Researcher: The target is bacterial holo-[acyl-carrier-protein] synthase: MPIGLGVDIITISRMRDVLETGGKVFMDKVFTPWEQQRAETHPDRVAYLAMTFAAKEAIFKTFGIGWETGVQFKEIEVRDGEHGEPIPVLTGRFAELASGRDVSRVLLSLSYDGDYAVAVATLSK

The starting binder is a nanobody: EVQLVESGGGLVQAGESLRLSCAASGSISSFSGLGWYRQPPGKQREGVAAILNERNSFYAESVKGRFAISKANAKNTVYLQMNSLRPEDTAVYYCKVTRRGQSYWGQGTQVTVSS

Co-folded model of the target and the binder:
Amino acid sequence: MPIGLGVDIITISRMRDVLETGGKVFMDKVFTPWEQQRAETHPDRVAYLAMTFAAKEAIFKTFGIGWETGVQFKEIEVRDGEHGEPIPVLTGRFAELASGRDVSRVLLSLSYDGDYAVAVATLSK
Amino acid sequence: EVQLVESGGGLVQAGESLRLSCAASGSISSFSGLGWYRQPPGKQREGVAAILNERNSFYAESVKGRFAISKANAKNTVYLQMNSLRPEDTAVYYCKVTRRGQSYWGQGTQVTVSS
């Protein structure tokens, strides 16, 4: 039984504007080196980044906490699983928080269509 | 076309604070990308701060903890609060906004920090 649920949606056009304005400062703060490199091989770079950002927001929401807790975006890395499925990897402060709640599994689903990118995340023990 | 006017620059002593403003023509709520850049003397323009959303702002490491970016939608204005200024913060500061893939720059405002 899931013990947390989170969802996030962002428009791809909004992500494009943020990337353009924020440049390297934004990119390096939010995305891990692996994610940045993986974005370059995705058919739609900006859609990938938008989905990845939405994934991190969705996962954050499953814990019911605000960003003021000190956790950072790069403490959540979204990797490719064996079949291309999104696999979240938690590190640092966020991993400690998950361990403290006996979270054994974080499930993630991503999609985009048109200008919308969406992510859904669940926590289970 | 979007026009941006920066203000609030000037000459200050190290340790003091300044608040830069960037007033935009039209509604700032329609802009998704909002940020500040600076160009130190003899160097390339570099990013300083950017707003992602209502809860998240991002900063260059050299200014983290000292600078704060914000916006006031009702005033169509983006701000940069600069605290604990250092001589190396001396630069022309530019705001940058992006809407629908189009980027717009302000004219720049000079900030000079003397020791």
């Amino acid at each position: 039984m899931p013990i947390g649920l989170g969802v996030d949606i962002i428009t791809i056009s909004r992500m494009r504007d943020v990337l353009e304005t924020g440049g390297k400062v934004f990119m390096d703060k939010v995305f891990t080196p692996w994610e940045q490199q993986r974005a370059e091989t995705h058919p739609d770079r900006v859609a990938y980044l938008a989905m990845t950002f939405a994934a991190k927001e969705a996962i954050f929401k499953t814990f019911g906490i605000g960003w003021e807790t000190g956790v950072q975006f790069k403490e959540i890395e979204v990797r490719d699983g064996e079949h291309g499925e999104p696999i979240p990897v938690l590190t640092g402060r966020f991993a400690e928080l998950a361990s403290g709640r006996d979270v054994s599994r974080v499930l993630l689903s991503l999609s985009y269509d048109g200008d919308y990118a969406v992510a859904v995340a669940t926590l289970s023990k | 076309e979007v026009q941006l006017v920066e203000s609030g620059g000037g000459l200050v002593q190290a340790g003091e604070s300044l608040r830069l403003s960037c007033a935009a023509s039209g509604s700032i709520s329609s802009f998704s990308g909002l940020g500040w850049y600076r160009q130190p003397p003899g160097k390339q323009r570099e990013g300083v701060a950017a707003i992602l959303n209502e809860r998240n702002s991002f900063y260059a490491e050299s200014v983290k903890g000292r600078f704060a970016i914000s916006k006031a939608n009702a005033k169509n204005t983006v701000y940069l609060q600069m605290n604990s200024l250092r001589p190396e913060d001396t630069a022309v500061y530019y705001c940058k906004v992006t809407r629908r893939g189009q980027s717009y720059w302000g004219q720049g405002t000079q900030v000079t920090v003397s020791s």

How does it sit?

Modeller: Every structure and binding effect here is inferred by computation, not observed. Numbering runs sequentially along each chain, without an antibody scheme.

The nanobody lies against a mostly helical site. Its CDR1, CDR3 and framework Tyr37 meet target Arg14, Asp17, Glu20 and Thr21, largely through hydrogen bonds. From CDR2, Leu52, Asn56 and Phe58 cover hydrophobic target residues, including Val18, Phe26, Phe53, Trp67 and Phe73, while Arg55 pairs with target Glu57.

Researcher: In CDR2, Asn56 rests against target Trp67 and Phe73. Rate N56Q as positive, negative or null for predicted affinity.

Modeller: Null, most likely. Glutamine keeps both aromatic contacts, though binder Arg55 loses its salt bridge to target Glu57. The longer amide seems to fit without adding anything, and the starting design remains the baseline.

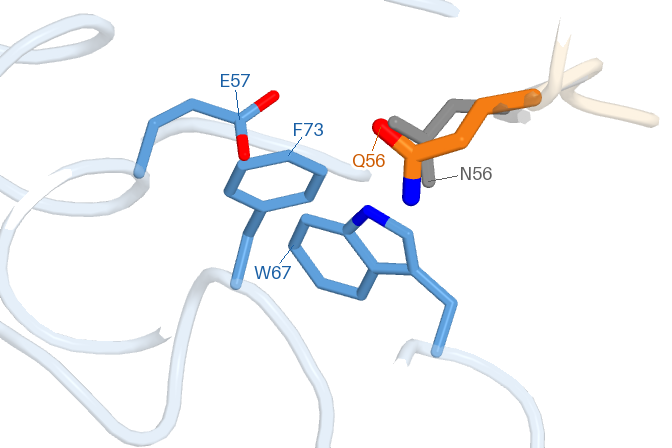
N56Q beside target Glu57, Trp67 and Phe73, with the old side chain gray, the new one orange and target residues blue. The close-ups each come from a single predicted structure, whose polar contacts are dashed; a bond that most other predictions lack is treated as absent in the text.

Researcher: In CDR1, Ser32 touches target Arg14 and hydrogen-bonds to Asp17, while the Gly33 backbone bonds to target Thr21. Is S32K+G33A predicted to bind more strongly?

Modeller: No, it appears to bind more weakly, and no reliable pose emerges. Lysine near target Arg14 might be unfavorable, but this trial cannot separate the substitutions.

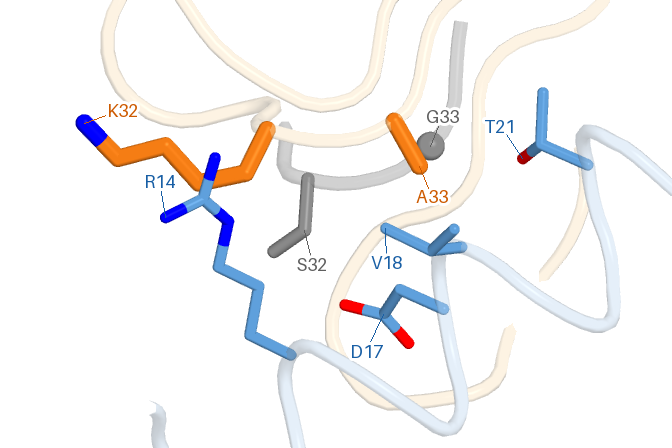
S32K+G33A with target Arg14, Asp17, Val18 and Thr21.

Researcher: Back to Asn56, against target Trp67 and Phe73. Is N56V tolerated without loss of predicted affinity?

Modeller: No, the predicted loss is large, and the binder's placement becomes uncertain. Valine branches right beside the backbone, which may suit this loop poorly. Hydrophobicity alone is evidently not enough.

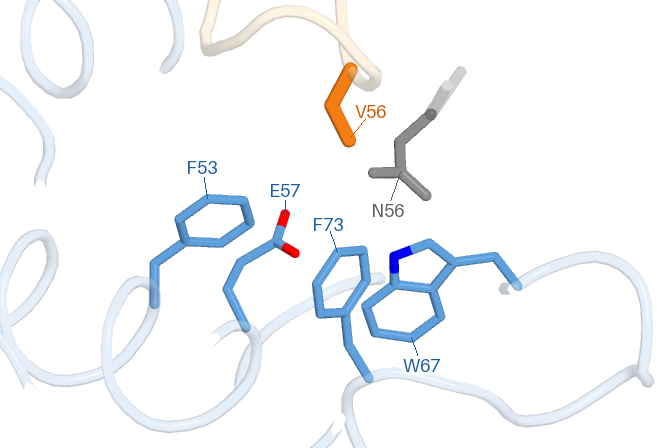
N56V with target Phe53, Glu57, Trp67 and Phe73.

Researcher: N56M+T98N changes that same asparagine along with CDR3 Thr98, which lies against target Asp17 and Glu20 and hydrogen-bonds to Thr21. Would it likely compromise the modelled hold?

Modeller: Unlikely; the predicted hold stays about the same, although the pose shifts. Met56 touches target Phe73, while Asn98 meets target Ser13 and bonds to Asp17. Binder Ser32 moves toward target Thr11 and Ser13, and Gly33 loses its bond to target Thr21. Gains and losses seem to cancel.

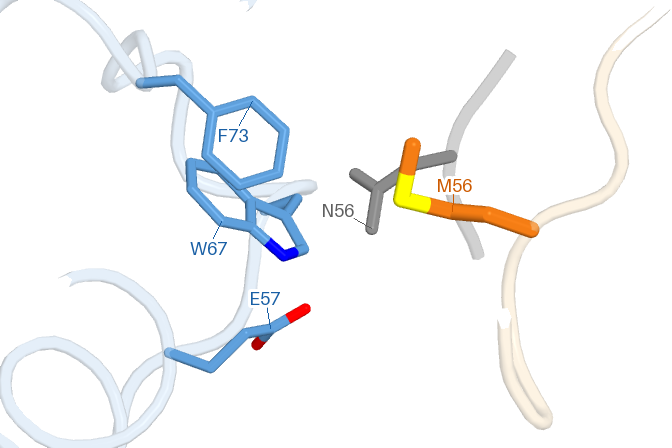
N56M with target Glu57, Trp67 and Phe73.

Researcher: Gly33 bonds through its backbone to target Thr21. Evaluate the effect of G33E on predicted affinity.

Modeller: Predicted affinity falls sharply, with no dependable pose. Glutamate probably crowds the target helix while bringing negative charge near its Asp17 and Glu20.

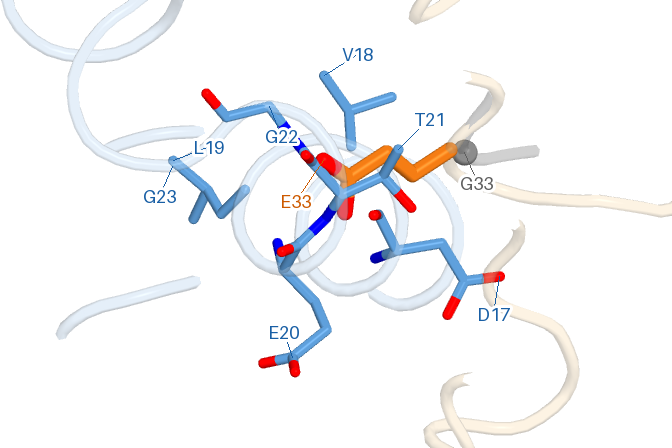
G33E laid onto the earlier design's pose, with target Asp17 through Gly23.

Researcher: Thr98 hydrogen-bonds to target Thr21, and the Arg100 backbone to target Asp17. Rate T98L+R100H for predicted affinity.

Modeller: Strongly negative, most likely, and the complex cannot be modelled with confidence. Leucine would remove a hydroxyl from a polar patch, and histidine would weaken the positive charge near an acidic helix. Either could be responsible.

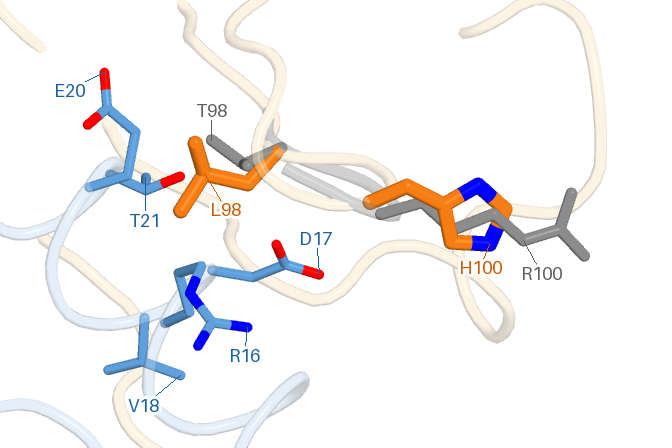
T98L+R100H laid onto the earlier design's pose, with target Arg16, Asp17, Glu20 and Thr21.

Researcher: Ser103 in CDR3 hydrogen-bonds to target Glu20. Is S103R predicted to bind more strongly?

Modeller: No, it appears to bind more weakly, without a settled pose. Arginine complements glutamate in charge, but may be too long for the space serine occupies.

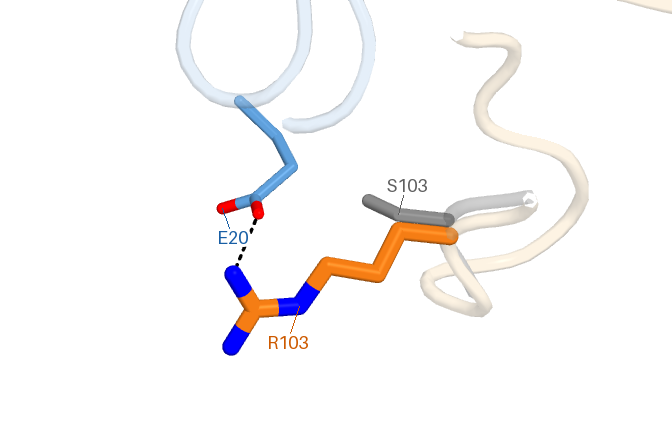
S103R with target Glu20.

Researcher: Lys96 in CDR3 forms a salt bridge with target Glu20, bonds to its backbone and leans on Thr21. Is K96T tolerated in the prediction?

Modeller: Yes, with predicted affinity about unchanged. Thr96 only grazes target Thr21. The lost salt bridge apparently contributes little, perhaps because water competes for both charges.

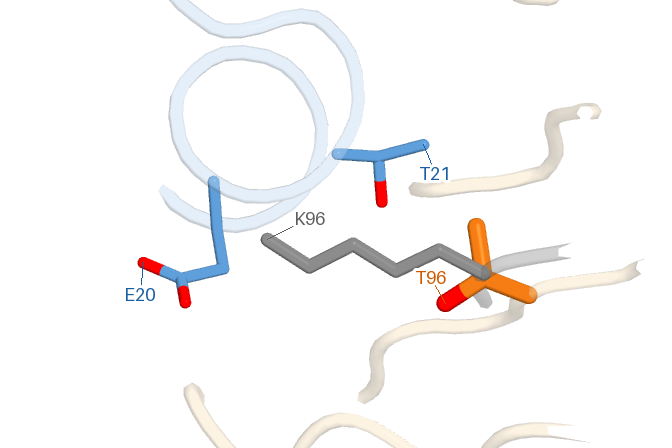
K96T with target Glu20 and Thr21.

Researcher: The backbone of Gly101 in CDR3 bonds to target Asp17. Would G101V likely compromise the modelled hold?

Modeller: Yes, the predicted hold is much weaker, and no trustworthy pose remains. Glycine allows backbone angles that valine resists, and the loop may need them to reach that aspartate.

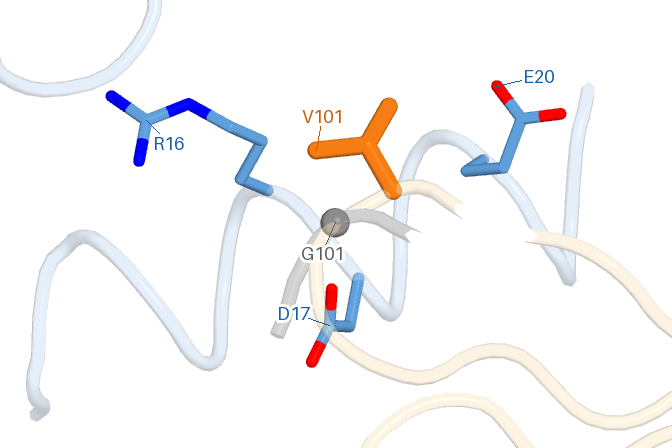
G101V with target Arg16, Asp17 and Glu20.

Researcher: Ile51 in CDR2 has no consistent contact with the target. Evaluate the effect of I51T on predicted affinity.

Modeller: Predicted affinity increases, so this becomes the baseline. Thr51 merely brushes target Val18, which does not explain the gain. An indirect effect on the loop is possible.

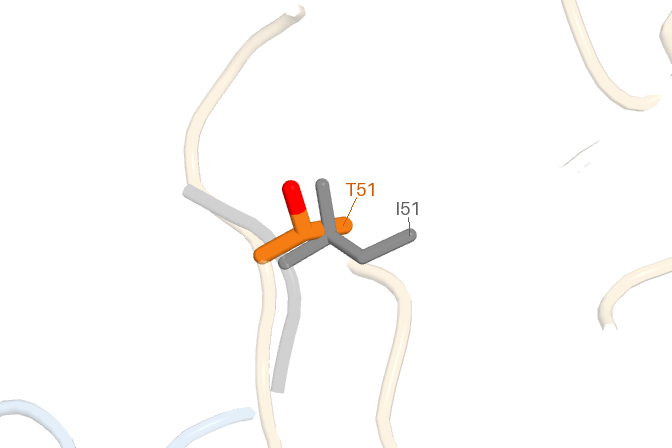
I51T, with no target residue close enough to be drawn.

Researcher: Gly33 now only skims target Asp17 and Thr21, while Lys96 still engages target Glu20 and Thr21. Rate G33A+K96Q for predicted affinity.

Modeller: Null, most likely. Ala33 nestles against target Val18 and Thr21, and Gln96 hydrogen-bonds to that threonine. Binder Ser32 gains a backbone bond to target Arg14, while Leu52 loses target Phi53's contact. A methyl group seems to fit at position 33 here, and the lysine's salt bridge again looks dispensable.

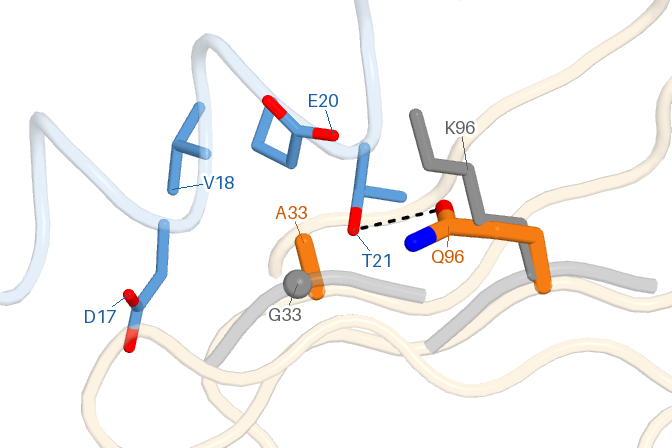
G33A+K96Q with target Asp17, Val18, Glu20 and Thr21.

Researcher: On this baseline, Asn56 touches only target Phe73. Is N56Q predicted to bind more strongly here?

Modeller: No, it appears comparable. Glutamine reaches target Trp67 as well, but a small polar amide probably buries too little aromatic surface to matter.

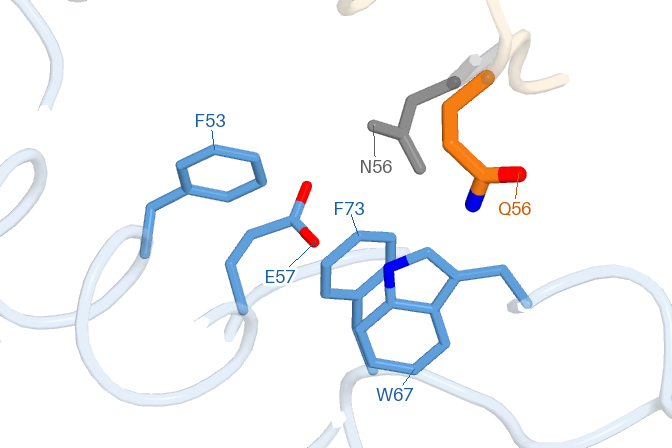
N56Q with target Phe53, Glu57, Trp67 and Phe73.

Researcher: Ser32 sits against target Arg14 and Asp17, hydrogen-bonding to the latter. Is S32Y tolerated in the prediction?

Modeller: Yes, predicted affinity is essentially unchanged. Tyrosine lies against both residues without the hydrogen bond, suggesting that the position has room and does not depend on that bond.

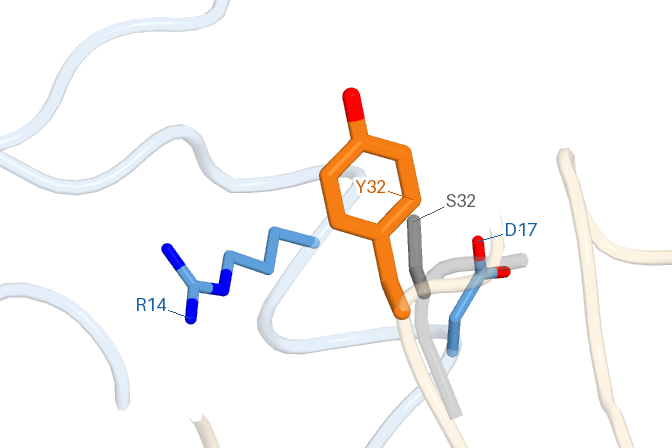
S32Y with target Arg14 and Asp17.

Researcher: Would S32D, at that same serine, likely compromise the modelled hold?

Modeller: Yes, severely, according to the prediction. Asp32 makes only a backbone bond to target Arg14. Binder Leu52 picks up target Ile10 and Arg14, but Phe58 leaves target Lys29, Lys96 no longer lies against target Glu20, and Arg100 loses its bond to target Asp17. Since tyrosine fits, repulsion from Asp17 is a likelier cause than size.

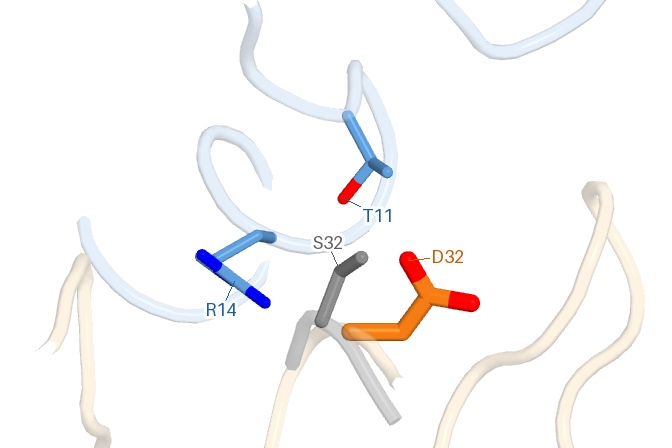
S32D with target Thr11 and Arg14, the old binder laid onto the new pose.

Researcher: Leu52 in CDR2 contacts target Val18 and Phe53, with a backbone bond to target Arg14. Evaluate the effect of L52M on predicted affinity.

Modeller: Predicted affinity increases, and L52M joins I51T in the baseline. Methionine keeps those contacts and also packs against target Ile10, Arg14, Met15 and Phe26. Its longer, flexible chain probably fills this hydrophobic pocket more completely.

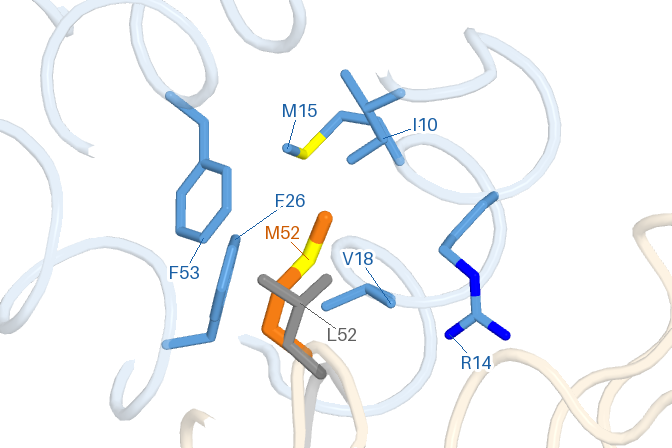
L52M with target Ile10, Arg14, Met15, Val18, Phe26 and Phe53.

Researcher: Arg55 in CDR2 pairs with target Glu57 but also lies near the positive target Lys61. Rate R55Y for predicted affinity.

Modeller: Null, most likely. Tyrosine finds no lasting target contact. Removing an attraction and a repulsion together may leave the balance unchanged.

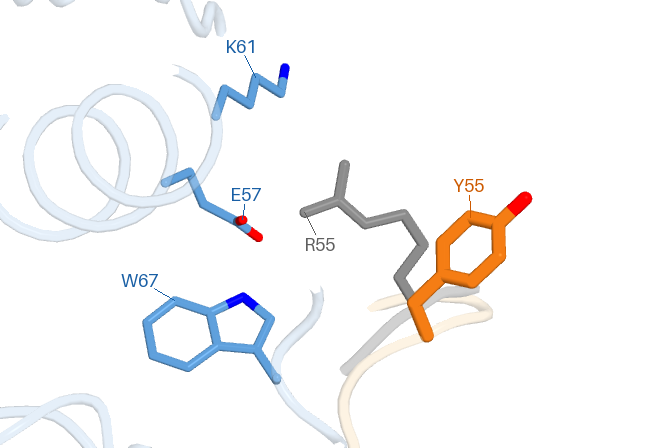
R55Y with target Glu57, Lys61 and Trp67.

Researcher: Arg99 in CDR3 makes only glancing contact with target Asp17. Is R99G predicted to bind more strongly?

Modeller: Yes, it appears to, and it is carried into the baseline. Gly99 is just as peripheral, and binder Ser32 and Ser103 lose their hydrogen bonds to target Asp17 and Glu20, respectively. The contacts do not account for the gain; glycine may let the loop settle more easily.

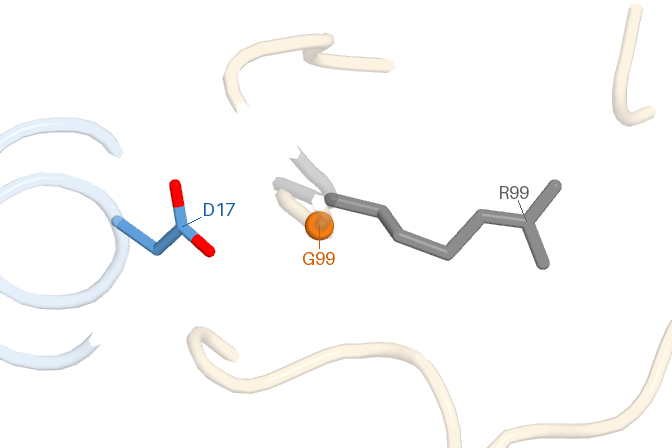
R99G with target Asp17.

Researcher: Thr51 brushes target Val18, while Asn56 now bonds to target Glu57 and touches Phe73. Is T51Y+N56W tolerated in the prediction?

Modeller: Yes, and predicted affinity even improves, making this the baseline. Trp56 keeps the hydrogen bond and spreads across target Glu57, Phe60, Trp67 and Phe73. Binder Arg55 now packs against target Glu57, while Met52 loses target Met15. Tyr51 still scarcely reaches target Val18. An indole offers both a broad aromatic face and a hydrogen-bond donor, so tryptophan is a plausible source of the gain, but neither substitution is tested alone.

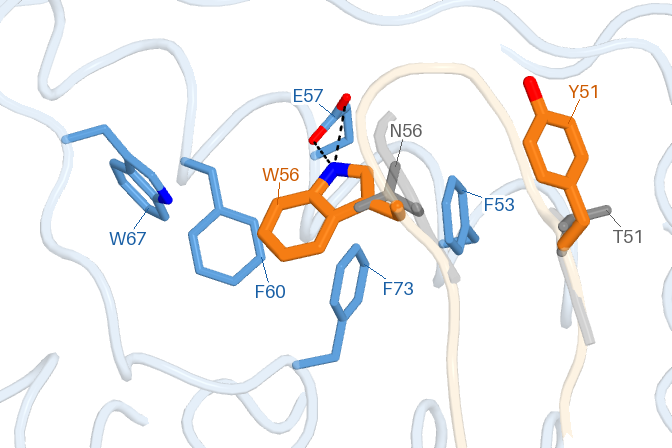
T51Y+N56W with target Phe53, Glu57, Phe60, Trp67 and Phe73.

Researcher: Which design is best overall?

Modeller: The one carrying I51Y+L52M+N56W+R99G relative to the start. It is predicted to bind far better, with a confidently modelled interface.

Its sequence is: EVQLVESGGGLVQAGESLRLSCAASGSISSFSGLGWYRQPPGKQREGVAAYMNERWSFYAESVKGRFAISKANAKNTVYLQMNSLRPEDTAVYYCKVTGRGQSYWGQGTQVTVSS

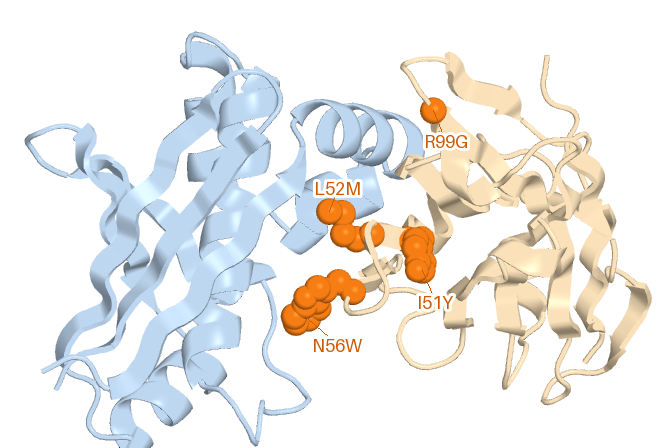
The whole final complex, with the target pale blue, the binder pale orange and the side chains that differ from the start as orange spheres.

Researcher: What does this target want from a binder?

Modeller: The predictions favor generous hydrophobic coverage from CDR2. Flexible Met52 fills the pocket lined by target Ile10, Val18, Phe26 and Phe53. Trp56, favored together with Tyr51, covers the aromatic patch beside target Glu57. Phe58, never varied, lies across target Phe26, Lys29, Val30 and Phe73.

Along target Asp17, Glu20 and Thr21, they favor a close polar fit, with hydrogen bonds from binder Tyr37, Thr98 and the backbones of Arg100 and Gly101. Glycine suits binder positions 99 and 101, and small side chains suit 33 and 103. The salt bridges from binder Arg55 and Lys96 each appear replaceable.

The predictions argue against acidic residues at binder positions 32 and 33, valine at 56 or 101, arginine at 103, and the pairs S32K+G33A and T98L+R100H.